# A nanobody against a plant Snf7 family protein

The starting design is a nanobody (VHH) of 122 residues with no well-defined predicted position on its target, a Snf7 family protein from flowering plants (Mesangiospermae). All structures and binding effects described here come from computation rather than measurement.

The target sequence, which may be a single domain of the protein: MGNTEKLLNQIMELKFTSKSLQRQARKCNKDEKSEKLKVKKAIEKGNMDGARIYAENTIRKRTEQMNYLRLASRLDAVAARLDTQAKMFTINKSMSNIVNL

The starting nanobody: QVQLQESGGGLVQAGGSLRLSCAASGTIADIQAMGWYRQAPGKERELVAGILRVGVTKYADSVKGRFTISRDNAKNTVYLQMNSLKPEDTAVYYCAVGKEPSLFREEDMDYWGQGTQVTVSS

The predicted pose of the binder on its target:
Amino acid sequence: MGNTEKLLNQIMELKFTSKSLQRQARKCNKDEKSEKLKVKKAIEKGNMDGARIYAENTIRKRTEQMNYLRLASRLDAVAARLDTQAKMFTINKSMSNIVNL
Amino acid sequence: QVQLQESGGGLVQAGGSLRLSCAASGTIADIQAMGWYRQAPGKERELVAGILRVGVTKYADSVKGRFTISRDNAKNTVYLQMNSLKPEDTAVYYCAVGKEPSLFREEDMDYWGQGTQVTVSS
Repeated sequence: MGNTEKLLNQIMELKFTSKSLQRQARKCNKDEKSEKLKVKKAIEKGNMDGARIYAENTIRKRTEQMNYLRLASRLDAVAARLDTQAKMFTINKSMSNIVNL
Repeated sequence: QVQLQESGGGLVQAGGSLRLSCAASGTIADIQAMGWYRQAPGKERELVAGILRVGVTKYADSVKGRFTISRDNAKNTVYLQMNSLKPEDTAVYYCAVGKEPSLFREEDMDYWGQGTQVTVSS
């Protein structure tokens, strides 16, 4: 009970970190689209070795995006669980006040 | 400007333990990612372990179960406990920090230490 401020701060830090990871995932998505365009241009010029390299980069950026989103989702789940715990403490305090009337 | 001071390196026999420390000083608000990297002679530098401000960790497969990363947010200090050391762990160990959460890629880290030598003899 004496750690309610610490719990709220942890929730805020988790949410901030999750949103930062989501921003990084969006950067990876932009990079993936850029690599896809390089694949298209390499094929048009007949540069098949270059096209293969750019295709591999595309897959790598997609994997990076997925890893950022997975971590963000895990942090969101932890934050949601802690938020529920914080609300349960508030509800219990409110019920105690009602009972004492 | 962030300055990083590594300590705790040295010579140890195989099977032994070392604890590395890295304290960050200077303009140190918002250090989100801290990590340890290593570079053995003739090899590329690789991630050993990383830790986010919120406590999420990542380890190289080669050190899982033997090394433990931790941090003290109040002191802006990161630690690497290295147990069951092997000659293959011999390398220069670098501390690095980043202002944003990351997956601990080298390009994500904003500041680097000068490195500390760890030598594991057979």

Numbering runs sequentially along each chain and follows no antibody scheme. Each step mutates the incumbent, the best design up to that point, and is judged against it.

## The CDR2 and CDR3 loops

The variant with Val54 to Lys, in the binder's CDR2, has lower predicted affinity than the starting design. A compact hydrophobic side chain gives way to a long, positively charged one. Neither version can be placed reliably on the target, so no contact accounts for the difference. Val54 stays.

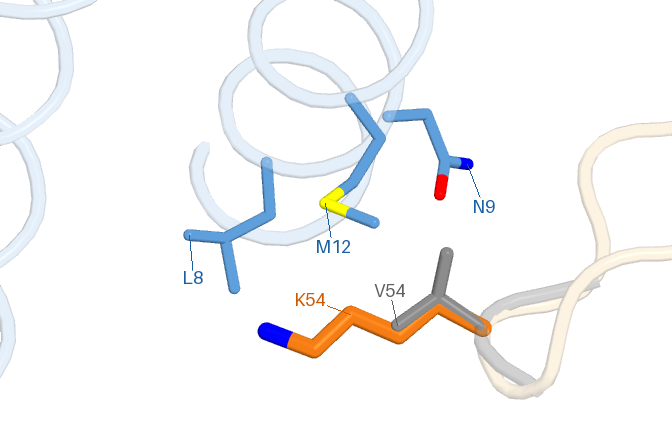
Val54 to Lys near target Leu8, Asn9 and Met12, with the old binder laid onto the new pose, the old side chain gray, the new one orange and the target residues blue. These views use one predicted model apiece and draw its polar contacts as dashes; the text counts only contacts that most of the models share.

Glu100 to Arg, Leu103 to Ile and Arg105 to Gln, applied together to CDR3, yield a tighter predicted binder. The nanobody now settles on a helical surface. Its Ile103 lies against target Asn67 and Tyr68, its Gln105 meets target Glu64, and its Arg100 just reaches target Gln24. No single mutation can take the credit, and all three pass into the new incumbent.

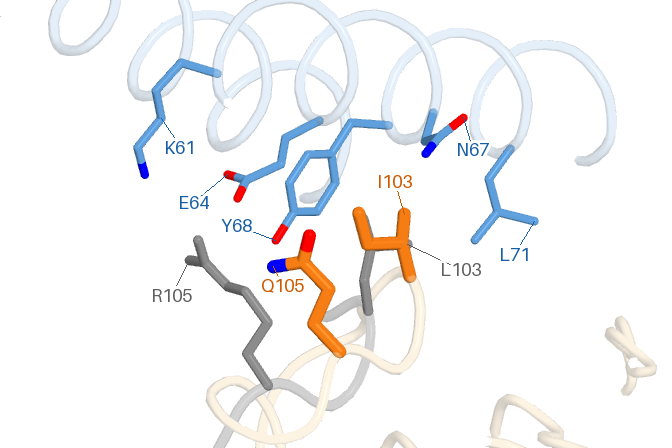
Leu103 to Ile and Arg105 to Gln, with target Lys61, Glu64, Asn67, Tyr68 and Leu71.

With Ser102 to Arg, the modelled affinity sinks far below the incumbent's. The serine only grazes target Leu21, Tyr68 and Leu71, yet with arginine there the nanobody loses its defined placement. A long, charged side chain probably fits poorly among these largely nonpolar neighbours. Ser102 is retained.

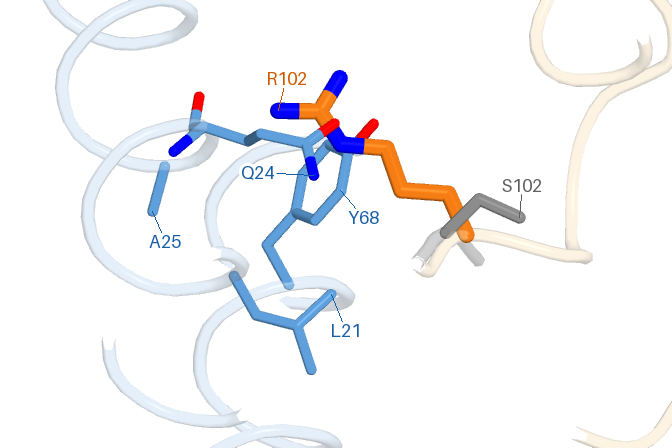
Ser102 to Arg, overlaid beside target Leu21, Gln24, Ala25 and Tyr68.

Following Leu52 to Tyr and Arg53 to Tyr in CDR2, the target is expected to be bound far less well. In the incumbent, Leu52 brushes target Thr17 and Leu71, while Arg53 brushes target Glu13. The variant adds two bulky rings, gives up a positive charge and has no reliable pose. Either mutation could be responsible, and both are dropped.

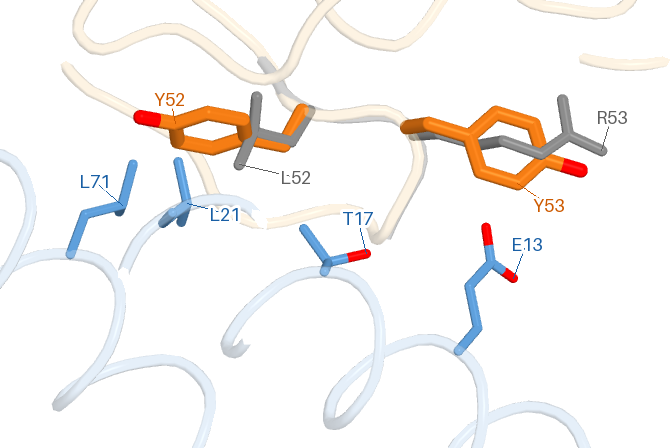
Leu52 to Tyr and Arg53 to Tyr, overlaid beside target Glu13, Thr17, Leu21 and Leu71.

Arg53 to Val, made alone, amounts to a large predicted setback. The arginine's contact with target Glu13 is slight, but the valine variant no longer docks convincingly. Opposite charges attract without close packing, which may explain why so light a touch matters. Arg53 stays.

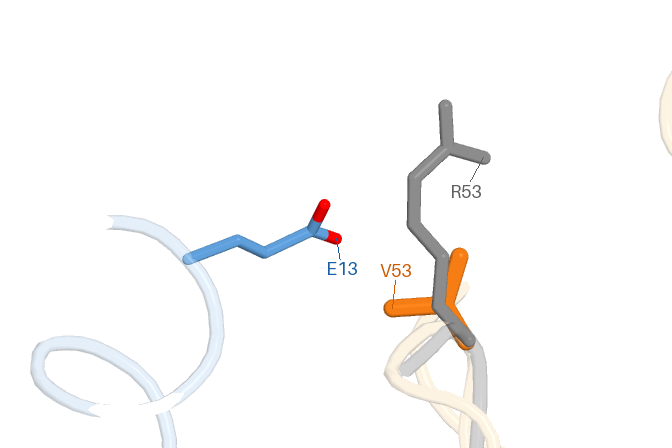
Arg53 to Val, overlaid beside target Glu13.

## Around target Thr17, Leu21 and Leu71

For the Leu52 to Phe variant, computed affinity is higher than the incumbent's. Where leucine skims target Thr17 and Leu71, phenylalanine rests against target Leu21 and Leu71. Binder Lys58 and Ile103 also come into contact with that same Leu71. The larger nonpolar ring seems to fill space that leucine leaves open, and Phe52 is carried forward.

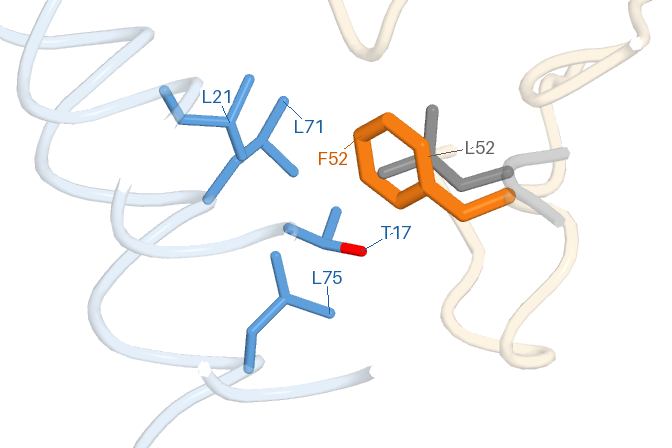
Leu52 to Phe, with target Thr17, Leu21, Leu71 and Leu75.

Val54 to Ser, Lys58 to Asp and Ser102 to Met, applied to this incumbent, yield a much looser predicted binder. Beforehand, Val54 sits against target Glu13 and Leu14, Lys58 leans on target Leu71, and Ser102 makes only glancing contacts. Afterwards no clear pose remains. Lost nonpolar surface, a reversed charge and added bulk are all plausible causes, and the set is discarded.

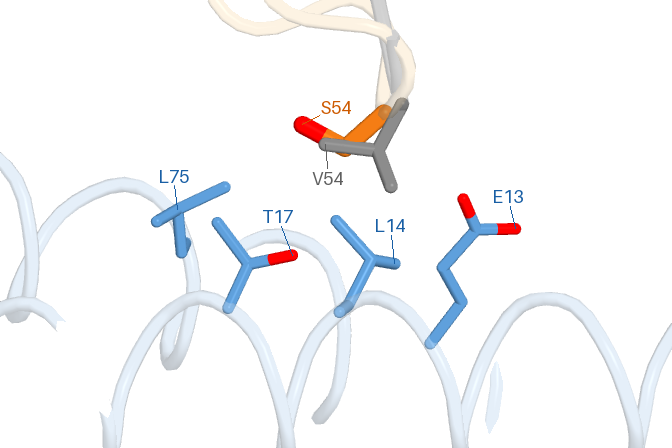
Val54 to Ser, overlaid beside target Glu13, Leu14, Thr17 and Leu75.

The Pro101 to Gly variant's predicted affinity falls far below the incumbent's. This CDR3 proline presses its ring against target Thr17 and Leu21. Glycine removes that surface and frees the backbone, and the binding geometry becomes uncertain. Pro101 probably supplies both packing and loop shape, and it is kept.

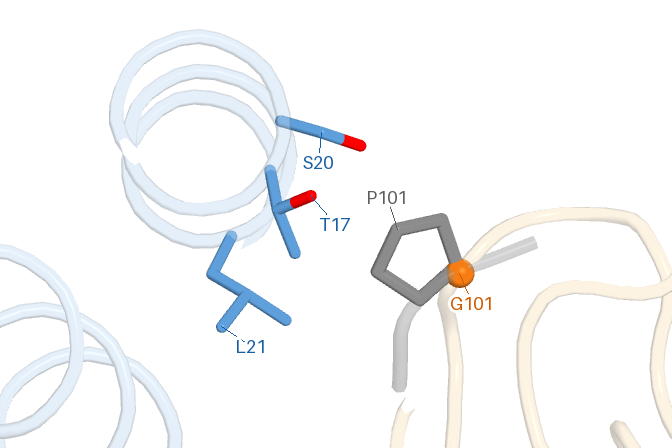
Pro101 to Gly, overlaid beside target Thr17, Ser20 and Leu21.

Following Lys58 to Asn in CDR2, the target is predicted to be bound better than by the incumbent. Asparagine preserves the contact with target Leu71, while the backbone of binder Pro101 gains a hydrogen bond to target Gln24. A short, neutral side chain may be easier to accommodate near a leucine and the positive target Arg74. Asn58 joins the incumbent.

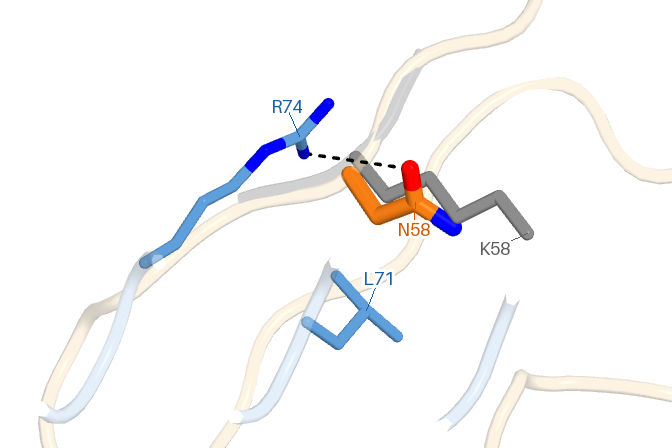
Lys58 to Asn, with target Leu71 and Arg74.

## The target helix from Lys61 to Leu71

The predicted result of Ile103 to Ser is a severe setback. The isoleucine spans target Glu64, Asn67, Tyr68 and Leu71, which lie on successive turns of a helix. Small, polar serine is unlikely to cover that stretch, and the variant finds no settled position. As a lone mutation, it points directly to the value of Ile103, which stays.

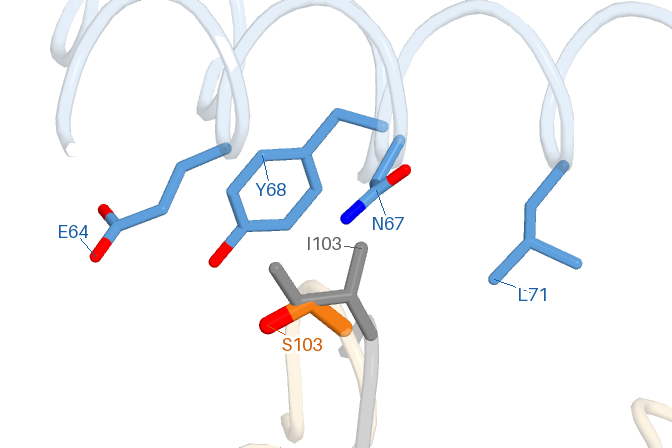
Ile103 to Ser, overlaid beside target Glu64, Asn67, Tyr68 and Leu71.

A variant combining Phe52 to Pro, Arg100 to Phe and Ile103 to Val has far lower modelled affinity. The incumbent's Phe52 by now reaches target Thr17, Leu21, Leu71 and Leu75, and its Ile103 lies along the helix, whereas its Arg100 hardly meets target Gln24. Shrinking two well-packed side chains could explain why the pose dissolves, although the three effects cannot be separated. None is adopted.

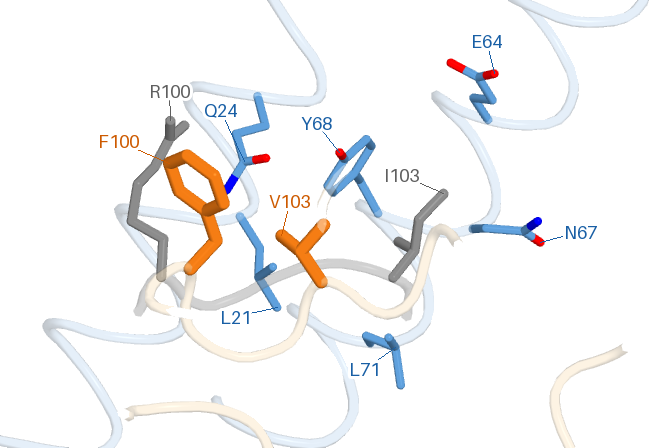
Ile103 to Val and Arg100 to Phe, overlaid beside target Leu21, Gln24, Glu64, Asn67, Tyr68 and Leu71.

Ala33 to Val in CDR1 and Gln105 to Arg in CDR3 together give a binder predicted to be tighter. Gln105 touches and hydrogen-bonds to target Glu64. Arginine, the starting residue at this position, forms a salt bridge there instead, which may outweigh its closeness to the like-charged target Lys61. Binder residue 33 makes no lasting target contact in either form, though an indirect contribution remains possible. Both mutations are carried forward.

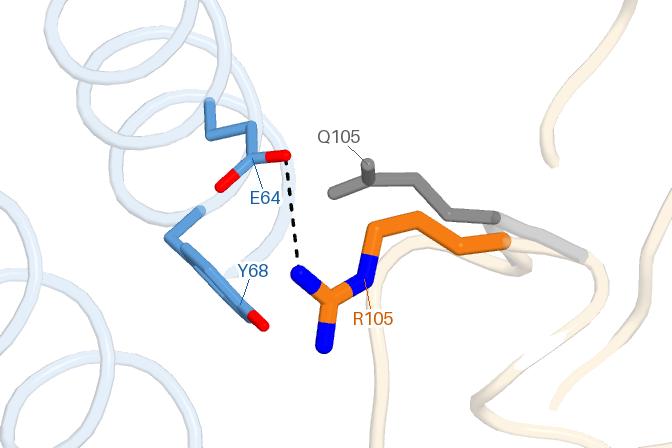
Gln105 to Arg, with target Glu64 and Tyr68.

With Thr57 to Asn, Ile103 to Arg and Phe104 to Leu, expected affinity drops far beneath the incumbent's. Binder Thr57 has a backbone hydrogen bond with target Arg74, and binder Ile103 and Phe104 both bear on target Leu71. The variant cannot be placed with confidence. A charge at the closely packed position 103 is a reasonable suspect, but it is not tested alone. The incumbent stands.

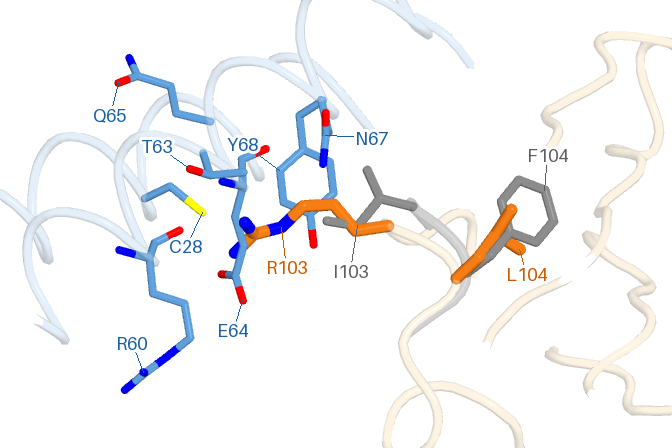
Ile103 to Arg and Phe104 to Leu, overlaid beside target residues including Arg60, Glu64, Asn67 and Tyr68.

## Binder position 52 and the surrounding surface

Following Phe52 to Leu and Val54 to Tyr, modelled binding is much weaker. Leu52 holds only target Leu75 from the patch that phenylalanine covers. Tyr54 keeps valine's partners, target Glu13 and Leu14, adding a hydrogen bond to the former and a contact with target Gln10. Binder Val56 gains packing against target Arg74, and binder Lys64 no longer lies near that like charge.

However, binder Arg53 loses the salt bridge it has by now formed with target Glu13, and binder Asn58 parts from target Leu71. The gains apparently fail to repay the loss of central packing and a charge pair. Neither mutation is kept.

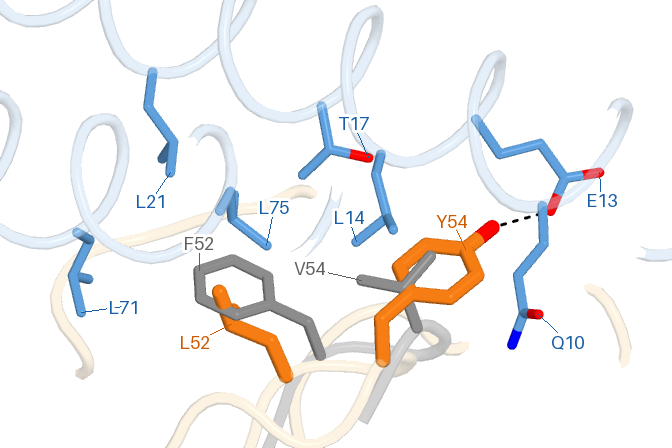
Val54 to Tyr and Phe52 to Leu, with target Gln10, Glu13, Leu14, Thr17, Leu21, Leu71 and Leu75.

Phe52 to Tyr with Pro101 to Ile comes out as a roughly neutral change in predicted binding. Tyr52 retains target Thr17 and Leu71 but lets go of Leu21 and Leu75. Ile101 keeps proline's contacts with target Thr17, Ser20 and Leu21 and the backbone hydrogen bond to Gln24, and adds target Phe16. Binder Arg105 also ceases to sit near target Lys61. Gains and losses may cancel, and the incumbent remains.

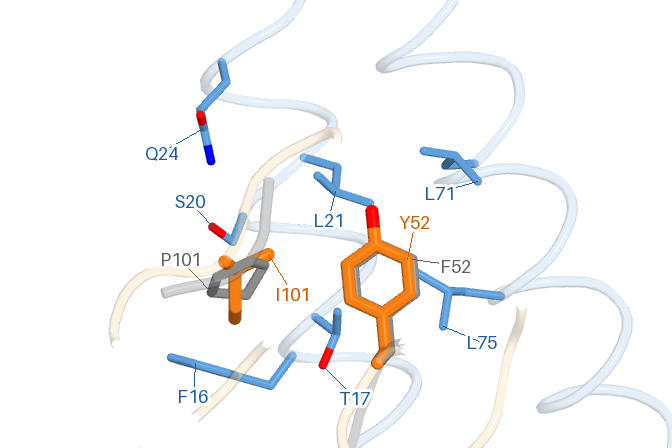
Pro101 to Ile and Phe52 to Tyr, with target Phe16, Thr17, Ser20, Leu21, Gln24, Leu71 and Leu75.

The variant carrying Phe52 to Pro, Asn58 to Val and Ser102 to Asp has much lower computed affinity. It removes the ring that covers target Leu21, Leu71 and Leu75, alters another partner of Leu71, and puts a negative charge where serine skirts nonpolar residues. Any of these might explain its lack of a dependable pose, and all are set aside.

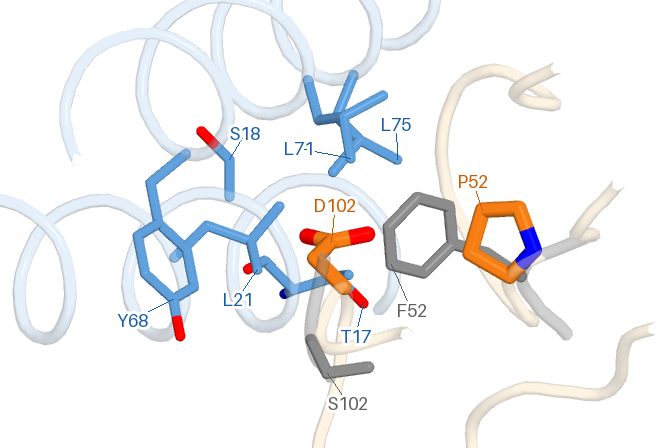
Ser102 to Asp and Phe52 to Pro, overlaid beside target Thr17, Ser18, Leu21, Tyr68, Leu71 and Leu75.

## Beside target Tyr68 and Glu13

Arg100 to Trp and Ile103 to Pro, applied to the incumbent, yield a far looser predicted binder. Neither residue at binder position 100 engages the target steadily. Pro103 keeps target Tyr68 but gives up Glu64, Asn67 and Leu71. That lost coverage is the likelier cause, and the separation of binder Arg105 from target Lys61 seems not to make up for it. Both mutations are dropped.

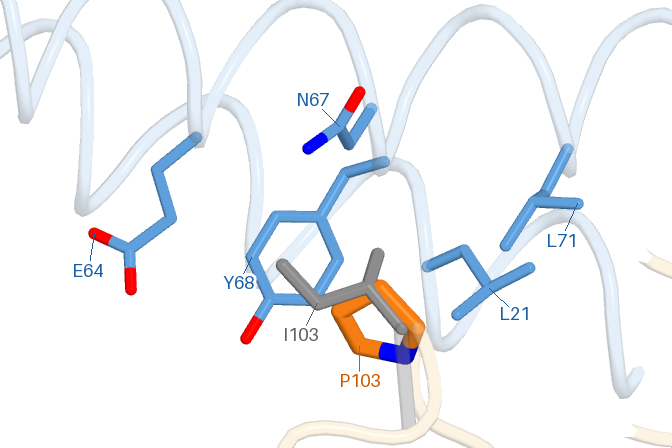
Ile103 to Pro, with target Leu21, Glu64, Asn67, Tyr68 and Leu71.

With Ser102 to Gly and Ile103 to Leu, predicted affinity sinks below the incumbent's. Glycine makes the same faint contacts as serine, but leucine holds only target Asn67 and Tyr68, and binder Phe104 loses target Leu71. Binder Arg105 gains a hydrogen bond to target Tyr68 and is clear of target Lys61. Isoleucine's branch next to the backbone may suit this helix better, though glycine could also loosen the loop. The incumbent is unchanged.

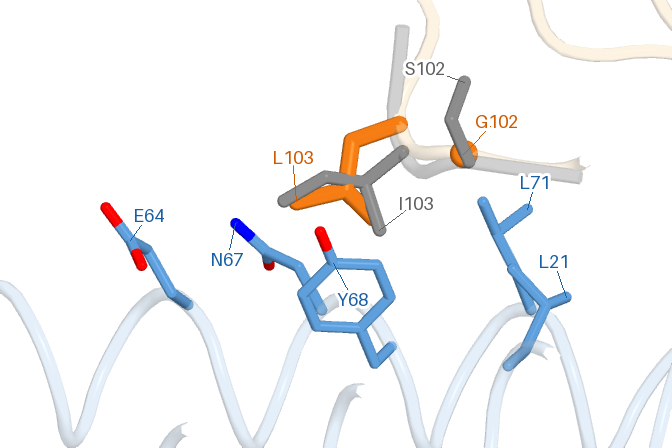
Ile103 to Leu and Ser102 to Gly, with target Leu21, Glu64, Asn67, Tyr68 and Leu71.

Following Arg53 to Tyr alone, the target is expected to be bound less well. Arginine lies against target Glu13 and forms a salt bridge with it, whereas uncharged tyrosine scarcely reaches it. A new contact between binder Val56 and target Val78 appears not to compensate. As with valine earlier, the result suggests that positive charge matters here, and Arg53 stays.

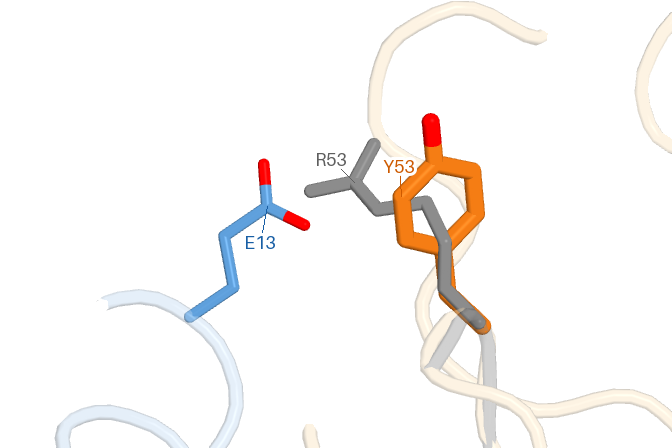
Arg53 to Tyr, with target Glu13.

## The interface as a whole

The best design overall carries Ala33 to Val, Leu52 to Phe, Lys58 to Asn, Glu100 to Arg and Leu103 to Ile, with position 105 back at its original arginine. It is predicted to bind far better than the starting design, and its interface is modelled with confidence.

Its sequence: QVQLQESGGGLVQAGGSLRLSCAASGTIADIQVMGWYRQAPGKERELVAGIFRVGVTNYADSVKGRFTISRDNAKNTVYLQMNSLKPEDTAVYYCAVGKRPSIFREEDMDYWGQGTQVTVSS

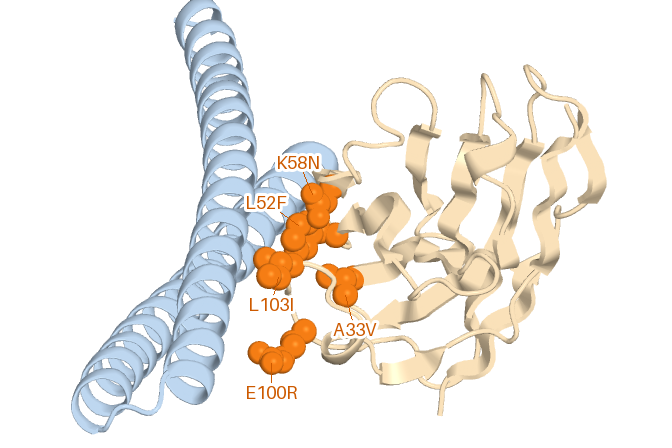
The whole final complex, with the target pale blue, the binder pale orange and the side chains that differ from the start as orange spheres.

The predictions favor a binder that covers the nonpolar patch around target Leu21, Leu71 and Leu75 and pairs with the glutamates on either side. At the centre they favor an aromatic ring at binder position 52, with phenylalanine best supported, and isoleucine at 103. Position 101 suits a nonpolar side chain against target Thr17 and Leu21, either proline or, alongside Tyr52, isoleucine. Binder Val54, Val56 and Phe104 extend the packing, and neutral asparagine is preferred to lysine at 58.

At the flanks, the favored arrangement sets binder Arg53 against target Glu13 and binder Arg105 against target Glu64, with backbone hydrogen bonds from binder Thr57 and Pro101 to target Arg74 and Gln24. The clearest things to avoid are losing the charge at 53, glycine at 101, arginine in place of the small Ser102, and serine at 103. Combined mutations also argue, less directly, against proline at 52 and against the other replacements tried for Ile103, even ones as similar as valine and leucine.